# Designing a minibinder against an FMN-binding negative transcriptional regulator

The target was an FMN-binding negative transcriptional regulator from Actinomycetes, possibly a single domain of the full protein.

Target sequence: MFVPDAYRPGDPRWARDVVRGQGLALLAGNGADGPLATHCPVIPWSDLESGTGETGLVGTVLAGHLNRSNPHWSALREGDRALLVFAGPNTYISPTHYGVSPASPTWNFVSVHAHGTIHPLESGEPTMEVIRSTVRTYEEHIGTGWDMTASLPYFEKIVPGVGAFLFRVTAAEGMFKLSQEKPDDIRDRVGSALAGSTEERAREVAATMRRYG

The starting design was a 93-residue minibinder: SDEEVREELRRLLRSRRSMAKRAAEKAGIDFAAEVGDADEEEDEISEEDAGEPLAELLERLRRLERFFGRVSPEIAALYPGHRYREAVRRAER

A model of the two together, with the target as the first chain:
């Protein structure tokens, strides 16, 4: 991904936060009949704080899974190069909010690309470990703290249909297009307009602008 | 509790044993000869038995990690997740 200097992450927390918060990532790869893409649950597997580079993600390991009946699963080979895309908040920005002329419209958006190698896991306990970790991670962050213990025998019946993988990050880019290059008064005006919007996606971008501003 | 920590370690042992056994098979190494069939059978039985001390479970896990690291060092480096590391730290306390 090309990232203009103005939109690079300010520190490693920015990209790590996207990976932690955008748990439904897009797995992209090459198939015999063209591109393959699958939305997958993906969680931090290693400690993301050990990651390096501008994004703080290089050298980290992620874990994900998809349905074994997906043709994408059948296309995966140990150590294949692949891409994980973490899509953050995005909204259209009307030039009305700038209050100047001439002006052009744009999108504010957040995206993290993790390039790496994919490592399919055997069925059984290795896959079950990824599933338990995934549930625990989501229940801690966006769930209710639901206790999976009574459902573990049921999970064991489902696991044969699950394709789990580890993903080693070898390179990553973060795009944080949040009006940072605009004068402070214009940036504040955009942030206020988005925060007051009836559209949730616009309010999410406003919150992201405040978090990193 | 100690019982919750032992249960978590037993799950991790099963997961790591499965991965290490597969890696040994791919490398043409007899997993049973190196690690022992009794460990496999004990783990299946121990799933229902909570009597093994934490220190012994940790020792079994670390021996298995070292074996796995000898057989497939690159793959073995990927499998310890942050939850695995947390469980080990908790058990050491």
């Amino acid at each position: 991904m090309f990232v203009p200097d103005a939109y690079r992450p300010g520190d490693p927390r920015w990209a790590r936060d996207v990976v932690r918060g955008q748990g439904l990532a897009l797995l992209a790869g090459n198939g015999a009949d063209g591109p393959l893409a699958t939305h997958c649950p993906v969680i931090p597997w290693s400690d993301l704080e050990s990651g390096t580079g501008e994004t703080g993600l290089v050298g980290t390991v992620l874990a994900g899974h998809l349905n074994r009946s997906n043709p994408h699963w059948s296309a995966l080979r140990e150590g294949d190069r692949a891409l994980l895309v973490f899509a953050g908040p995005n909204t259209y920005i009307s030039p009305t909010h700038y209050g100047v002329s001439p002006a052009s419209p744009t999108w504010n958006f957040v995206s993290v690309h993790a390039h790496g190698t994919i490592h399919p896991l055997e069925s059984g306990e290795p896959t079950m470990e990824v599933i338990r970790s995934t549930v625990r991670t989501y229940e801690e962050h966006i769930g209710t703290g639901w206790d999976m213990t009574a459902s573990l025998p049921y999970f064991e019946k489902i696991v044969p249909g699950v394709g789990a993988f580890l993903f080693r990050v070898t390179a990553a880019e973060g795009m944080f297009k949040l009006s940072q290059e605009k004068p402070d008064d214009i940036r504040d005006r955009v942030g206020s307009a988005l925060a007051g919007s009836t559209e949730e996606r616009a309010r999410e971008v406003a919150a992201t602008m405040r978090r990193y501003g | 509790s100690d019982e919750e920590v032992r249960e978590e370690l037993r799950r991790l042992l099963r997961s790591r044993r499965s991965m290490a056994k597969r890696a040994a098979e791919k490398a043409g190494i007899d997993f049973a000869a190196e690690v022992g069939d009794a460990d496999e059978e004990e783990d299946e039985i121990s799933e229902e038995d909570a009597g093994e001390p934490l220190a012994e479970l940790l020792e079994r896990l670390r021996r298995l990690e070292r074996f796995f690291g000898r057989v497939s060092p690159e793959i073995a480096a990927l499998y310890p997740g942050h939850r695995y590391r947390e469980a080990v730290r908790r058990a050491e306390r």

The site centred on a charge-rich target helix running from Glu125 to Glu140. It also took in the loop around Trp45 and neighbouring strands carrying His119, Leu166 and Arg168. All structures and effects on binding described here were computed rather than measured, and may be mistaken. Each variant was made from, and compared with, the best design so far, called the template.

## 1. Binder position 11

Changing arginine 11 to phenylalanine made the modelled interaction much stronger. Arg11, in the binder's first helix, had rested against target Arg132, with its positive charge close to both that residue and Arg136. Phe11 packed against target Glu125, Met128, Glu129 and Arg132, while binder Glu8 gained a salt bridge to Arg132. The ring probably helped both by removing repulsion and by covering the methionine and the nonpolar stems of the charged side chains. This variant became the template.

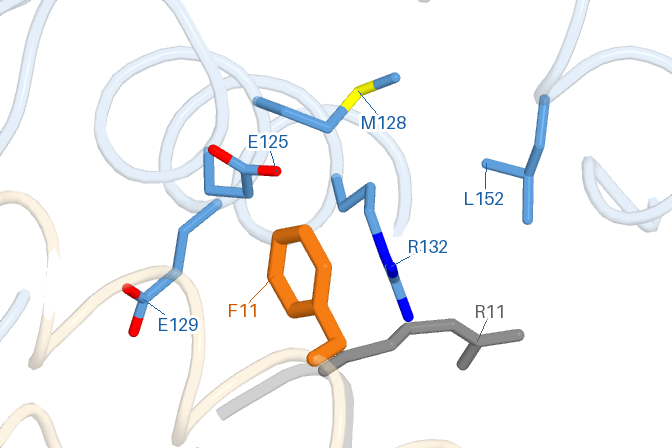
Arginine 11 (gray) to phenylalanine (orange), with target residues including Glu125, Met128, Glu129 and Arg132 in blue. Throughout, dashed lines are the polar contacts of just the one model drawn; the discussion ignores those that don't recur across predictions.

## 2. Binder positions 14, 81 and 83

A variant combining arginine 14 to lysine, glycine 81 to serine and arginine 83 to phenylalanine ranked higher. Lys14 stayed against target Glu125 but lacked the arginine's salt bridge. In the binder's loop, Ser81 packed against target Trp45, which glycine had only grazed. Phe83, in helix 6, kept contact with target Ser133 and Arg136 while giving up a hydrogen bond to Thr137 and a salt bridge to Glu140. Better loop packing and less positive charge beside Arg136 may have outweighed those losses, although no substitution was tested alone. All three were carried forward.

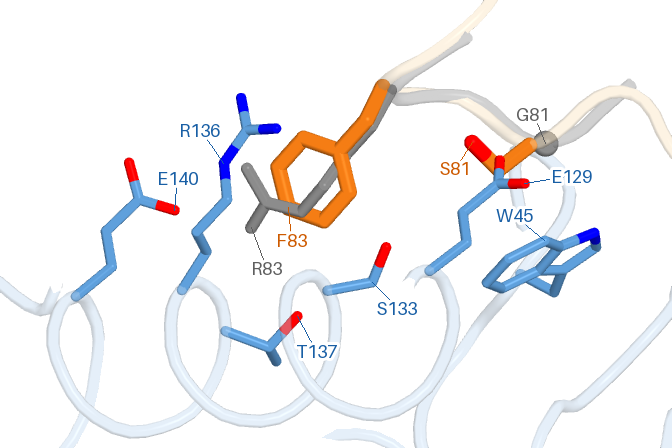
Arginine 83 to phenylalanine and glycine 81 to serine, with target Trp45, Ser133, Arg136 and Glu140.

## 3. Binder positions 12 and 81

With leucine 12 to lysine and serine 81 to alanine, the design ranked far lower. In the template, Leu12 had leaned on target Glu129 and Ser81 on target Trp45. The variant could not be placed reliably on the target, leaving no new contacts to examine. Losing either the leucine's nonpolar bulk or the serine's hydroxyl could have been responsible.

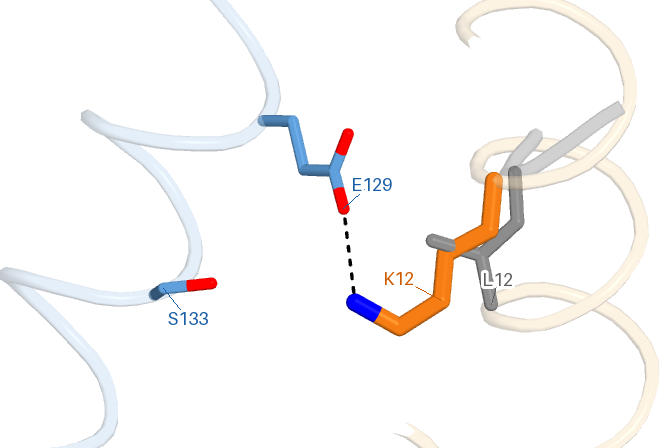
Leucine 12 to lysine, with target Glu129 and Ser133.

## 4. Binder position 18

The substitution of serine 18 to alanine left the modelled interaction essentially unchanged. Both small side chains sat against target Pro126 from helix 1, suggesting that the hydroxyl contributed little in this template. Ser18 was retained.

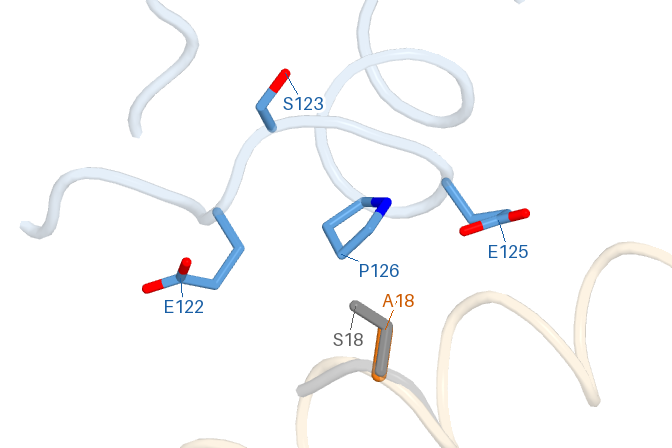
Serine 18 to alanine, with target Glu122, Ser123, Glu125 and Pro126.

## 5. Binder positions 14 and 79

The modelled interaction grew stronger with lysine 14 to arginine and tyrosine 79 to glycine. Arg14 recovered its salt bridge to target Glu125, despite lying near the like charge of target Arg132. Gly79 preserved the tyrosine's hydrogen bond to target Trp45, which came from the backbone and needed no side chain.

In helix 5, binder Glu74 gained a salt bridge to target Arg168, and binder Leu78 gained packing against target Val61 and Leu166. Leu78 also lost a backbone hydrogen bond to Trp45, and binder Leu12 eased away from target Glu129. Removing the bulky tyrosine may have let helix 5 settle onto the strands, but its effect could not be separated from that of Arg14. Both substitutions entered the template.

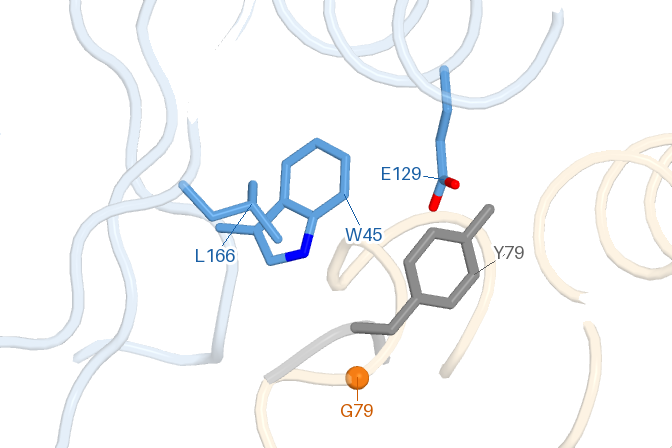
Tyrosine 79 to glycine, with target Trp45, Glu129 and Leu166.

## 6. Binder positions 15 and 80

Pairing serine 15 to glutamate with proline 80 to phenylalanine sent the design far lower in rank. Ser15 had touched target Glu125 and hydrogen-bonded to Glu129, while the Pro80 backbone had bonded to target Trp45. No dependable complex was predicted for the variant. A glutamate between those acidic target residues would probably be repelled, and replacing proline may also have disturbed the loop's shape.

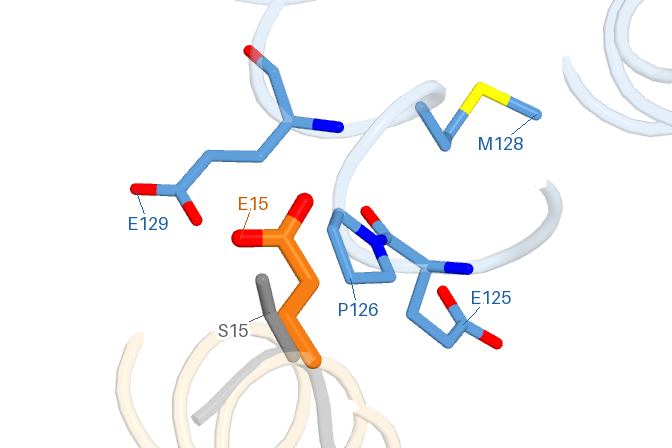
Serine 15 to glutamate, overlaid on the template's pose, with target Glu125 and Glu129.

## 7. Binder positions 11, 14 and 82

Together, phenylalanine 11 to tyrosine, arginine 14 to lysine and histidine 82 to lysine weakened the modelled interaction. Tyr11 still met target Arg132 but no longer packed against Met128 or Glu129, perhaps because its hydroxyl suited that patch poorly. Lys14 lost the salt bridge to target Glu125. Lys82 kept the backbone hydrogen bond to target Trp45 without the histidine's packing.

Elsewhere, binder Glu8 and Tyr84 gained polar contacts with target Arg132 and binder Ser15 packed against target Glu129, while binder Glu74 lost its salt bridge. The gains apparently fell short of the losses, and the template stood.

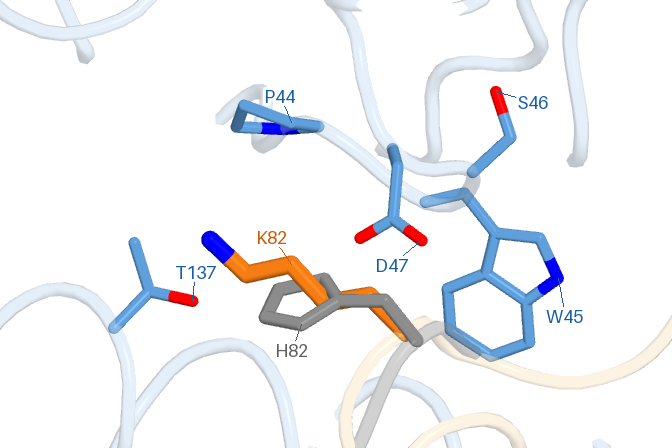
Histidine 82 to lysine, with target Pro44, Trp45, Ser46 and Asp47.

## 8. Binder position 19

On its own, methionine 19 to lysine made the modelled interaction much weaker. Met19 had reached from helix 1 onto target Leu121 and Pro126, and with lysine there the binder found no convincing position. The two side chains are similar in length, so the likely problem was putting a charge, which prefers water, against a nonpolar patch.

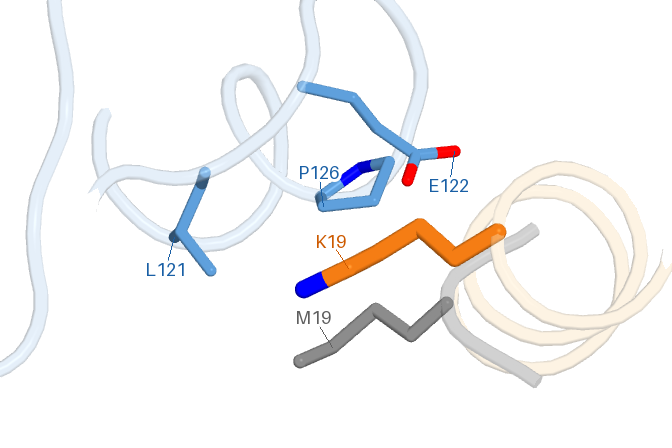
Methionine 19 to lysine, overlaid on the template's pose, with target Leu121, Glu122 and Pro126.

## 9. Binder position 77

After alanine 77 to glutamate, the design ranked about level with the template. Ala77, in helix 5, had made no consistent target contact, and Glu77 only brushed target Arg168. Binder Glu74 lost its salt bridge to that arginine, while binder Ser15 gained packing against target Glu129. An extra acid at this edge of the interface seemed to offer no net benefit, and it was not kept.

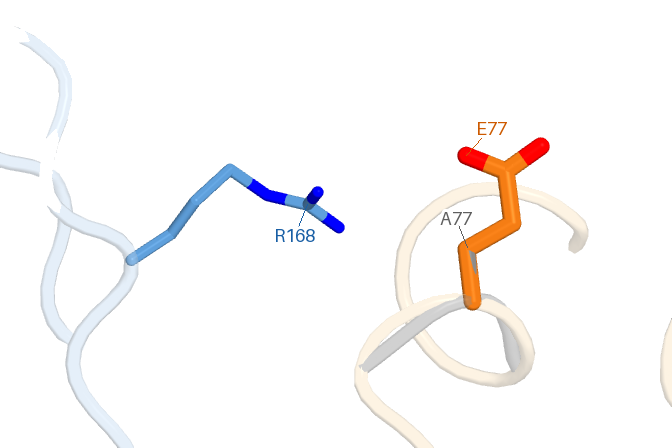
Alanine 77 to glutamate, with target Arg168.

## 10. Binder positions 18, 78 and 85

The variant carrying serine 18 to valine, leucine 78 to aspartate and arginine 85 to aspartate ranked far lower. In this template, Ser18 had hydrogen-bonded to target Glu122, Leu78 had nestled among target Val61, His119, Leu166 and Arg168, and Arg85 had touched target Ser46. The variant's placement was too uncertain to interpret. A short, charged aspartate on the leucine's largely nonpolar patch was a plausible cause, though the other substitutions may have contributed.

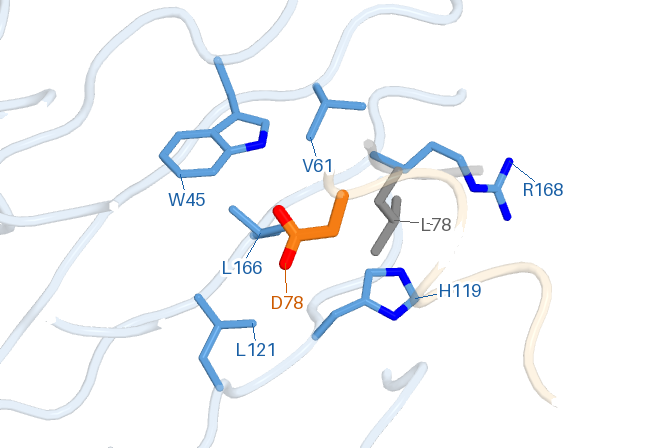
Leucine 78 to aspartate, overlaid on the template's pose, with target Val61, His119, Leu166 and Arg168.

## 11. Binder positions 14 and 15

Combining arginine 14 to glutamine with serine 15 to isoleucine greatly weakened the modelled interaction, and no reliable arrangement emerged. Neutral glutamine could not reproduce the salt bridge to target Glu125, and isoleucine had no hydroxyl to offer target Glu129. Helix 1 probably became a poorer match for this acidic stretch, with the branched isoleucine perhaps crowding it as well.

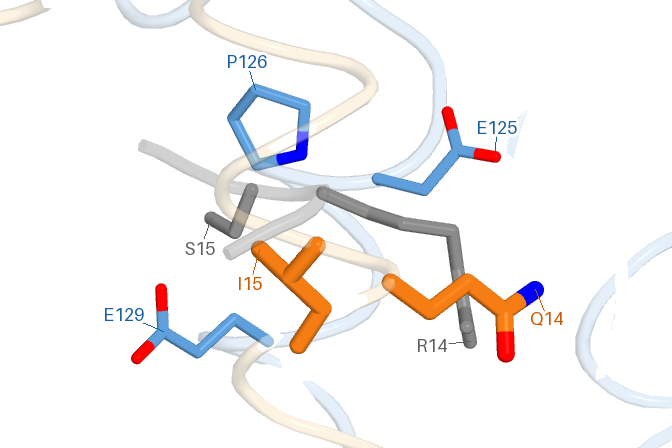
Serine 15 to isoleucine and arginine 14 to glutamine, with target Glu125, Pro126 and Glu129.

## 12. Binder positions 11 and 14

Changing phenylalanine 11 to glutamate and arginine 14 to histidine gave a design that ranked far lower. The substitutions removed the ring lying on target Met128, Glu129 and Arg132, along with the arginine paired with target Glu125. Although Glu11 might in principle have paired with Arg132, no credible complex was predicted. Lost packing and repulsion from the target's nearby glutamates were likely explanations.

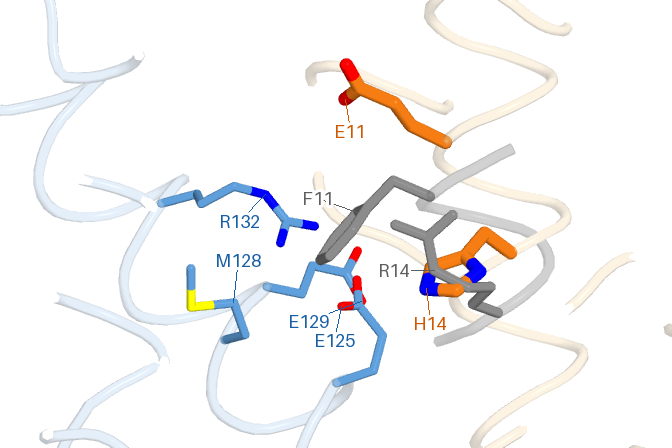
Phenylalanine 11 to glutamate and arginine 14 to histidine, with target Glu125, Met128, Glu129 and Arg132.

## 13. Binder positions 14, 78 and 83

With arginine 14 to phenylalanine, leucine 78 to phenylalanine and phenylalanine 83 to arginine, the modelled interaction became much weaker. The binder's position was unresolved, so the cause remained open. Phe14 could not form the salt bridge to target Glu125, and Phe78 may have been too bulky for the leucine's place beside target Val61 and Leu166. Arg83 returned a positive charge to the vicinity of target Arg136, though earlier templates had accommodated it.

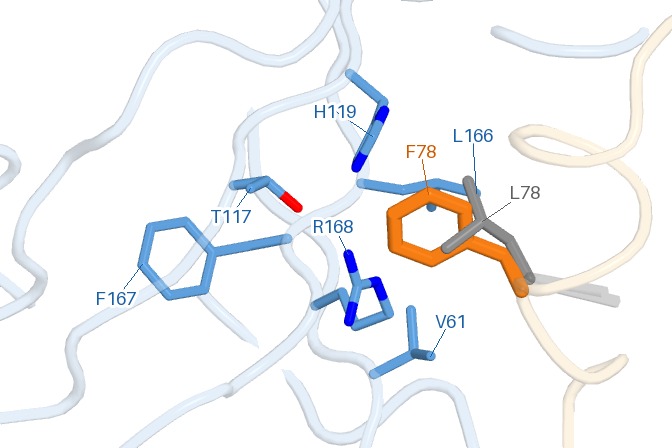
Leucine 78 to phenylalanine, overlaid on the template's pose, with target Val61, His119, Leu166 and Arg168.

## 14. Binder positions 12 and 81

Leucine 12 to serine, together with serine 81 to isoleucine, ranked far below the template. Leu12 had by now only skimmed target Glu129. Ser81, however, had packed against target Trp45 and hydrogen-bonded to target Ser133 and, through the backbone, Glu129. The variant had no well-defined fit. Isoleucine may have overfilled this polar spot, but both variants that replaced Ser81 also replaced Leu12, which could have been supporting the binder's own fold.

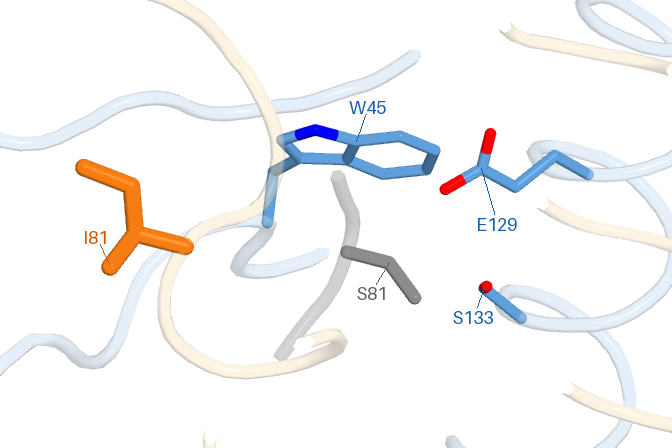
Serine 81 to isoleucine, overlaid on the template's pose, with target Trp45, Glu129 and Ser133.

## 15. Binder positions 15 and 19

Introducing serine 15 to tyrosine and methionine 19 to tryptophan left the modelled interaction far weaker. Ser15 had sat against target Glu125 and Glu129, and flexible Met19 against target Leu121 and Pro126. No trustworthy contacts could be assigned to their replacements. The large, rigid rings probably kept helix 1 from approaching the target, though either might have sufficed.

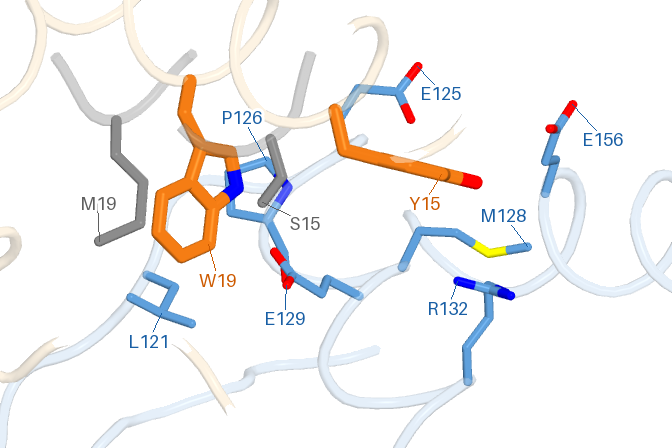
Methionine 19 to tryptophan and serine 15 to tyrosine, with target Leu121, Glu125, Pro126 and Glu129.

## The resulting design and what the target favored

Variant 5 was the best design and ranked far higher than the start. It carried arginine 11 to phenylalanine, tyrosine 79 to glycine, glycine 81 to serine and arginine 83 to phenylalanine, with position 14 restored to arginine.

Final sequence: SDEEVREELRFLLRSRRSMAKRAAEKAGIDFAAEVGDADEEEDEISEEDAGEPLAELLERLRRLERFFGRVSPEIAALGPSHFYREAVRRAER

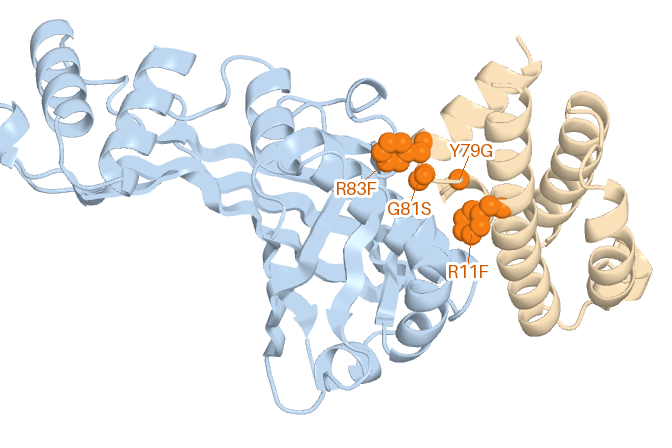
The final complex, with the target in pale blue, the binder in pale orange and side chains that differ from the start as orange spheres.

On binder helix 1, the predictions favored nonpolar packing interspersed with polar partners for the target's glutamates. The clearest evidence, from single substitutions, supported phenylalanine at position 11 against target Met128 and Arg132, and methionine at 19 against target Leu121 and Pro126. Arginine at 14 and a small hydrogen-bonding serine at 15 complemented target Glu125 and Glu129, while position 18 accepted serine or alanine.

Further along the binder, where the evidence came from combined substitutions, the predictions favored leucine at 78 on the target's strands and phenylalanine at 83 beside target Arg136. Between them, a compact stretch of Gly79, Pro80, Ser81 and His82 held target Trp45 through backbone hydrogen bonds and packing. The predictions argued against charges at binder positions 11, 19 and 78, an acid at 15, and bulkier side chains at 15, 19, 78 and 81.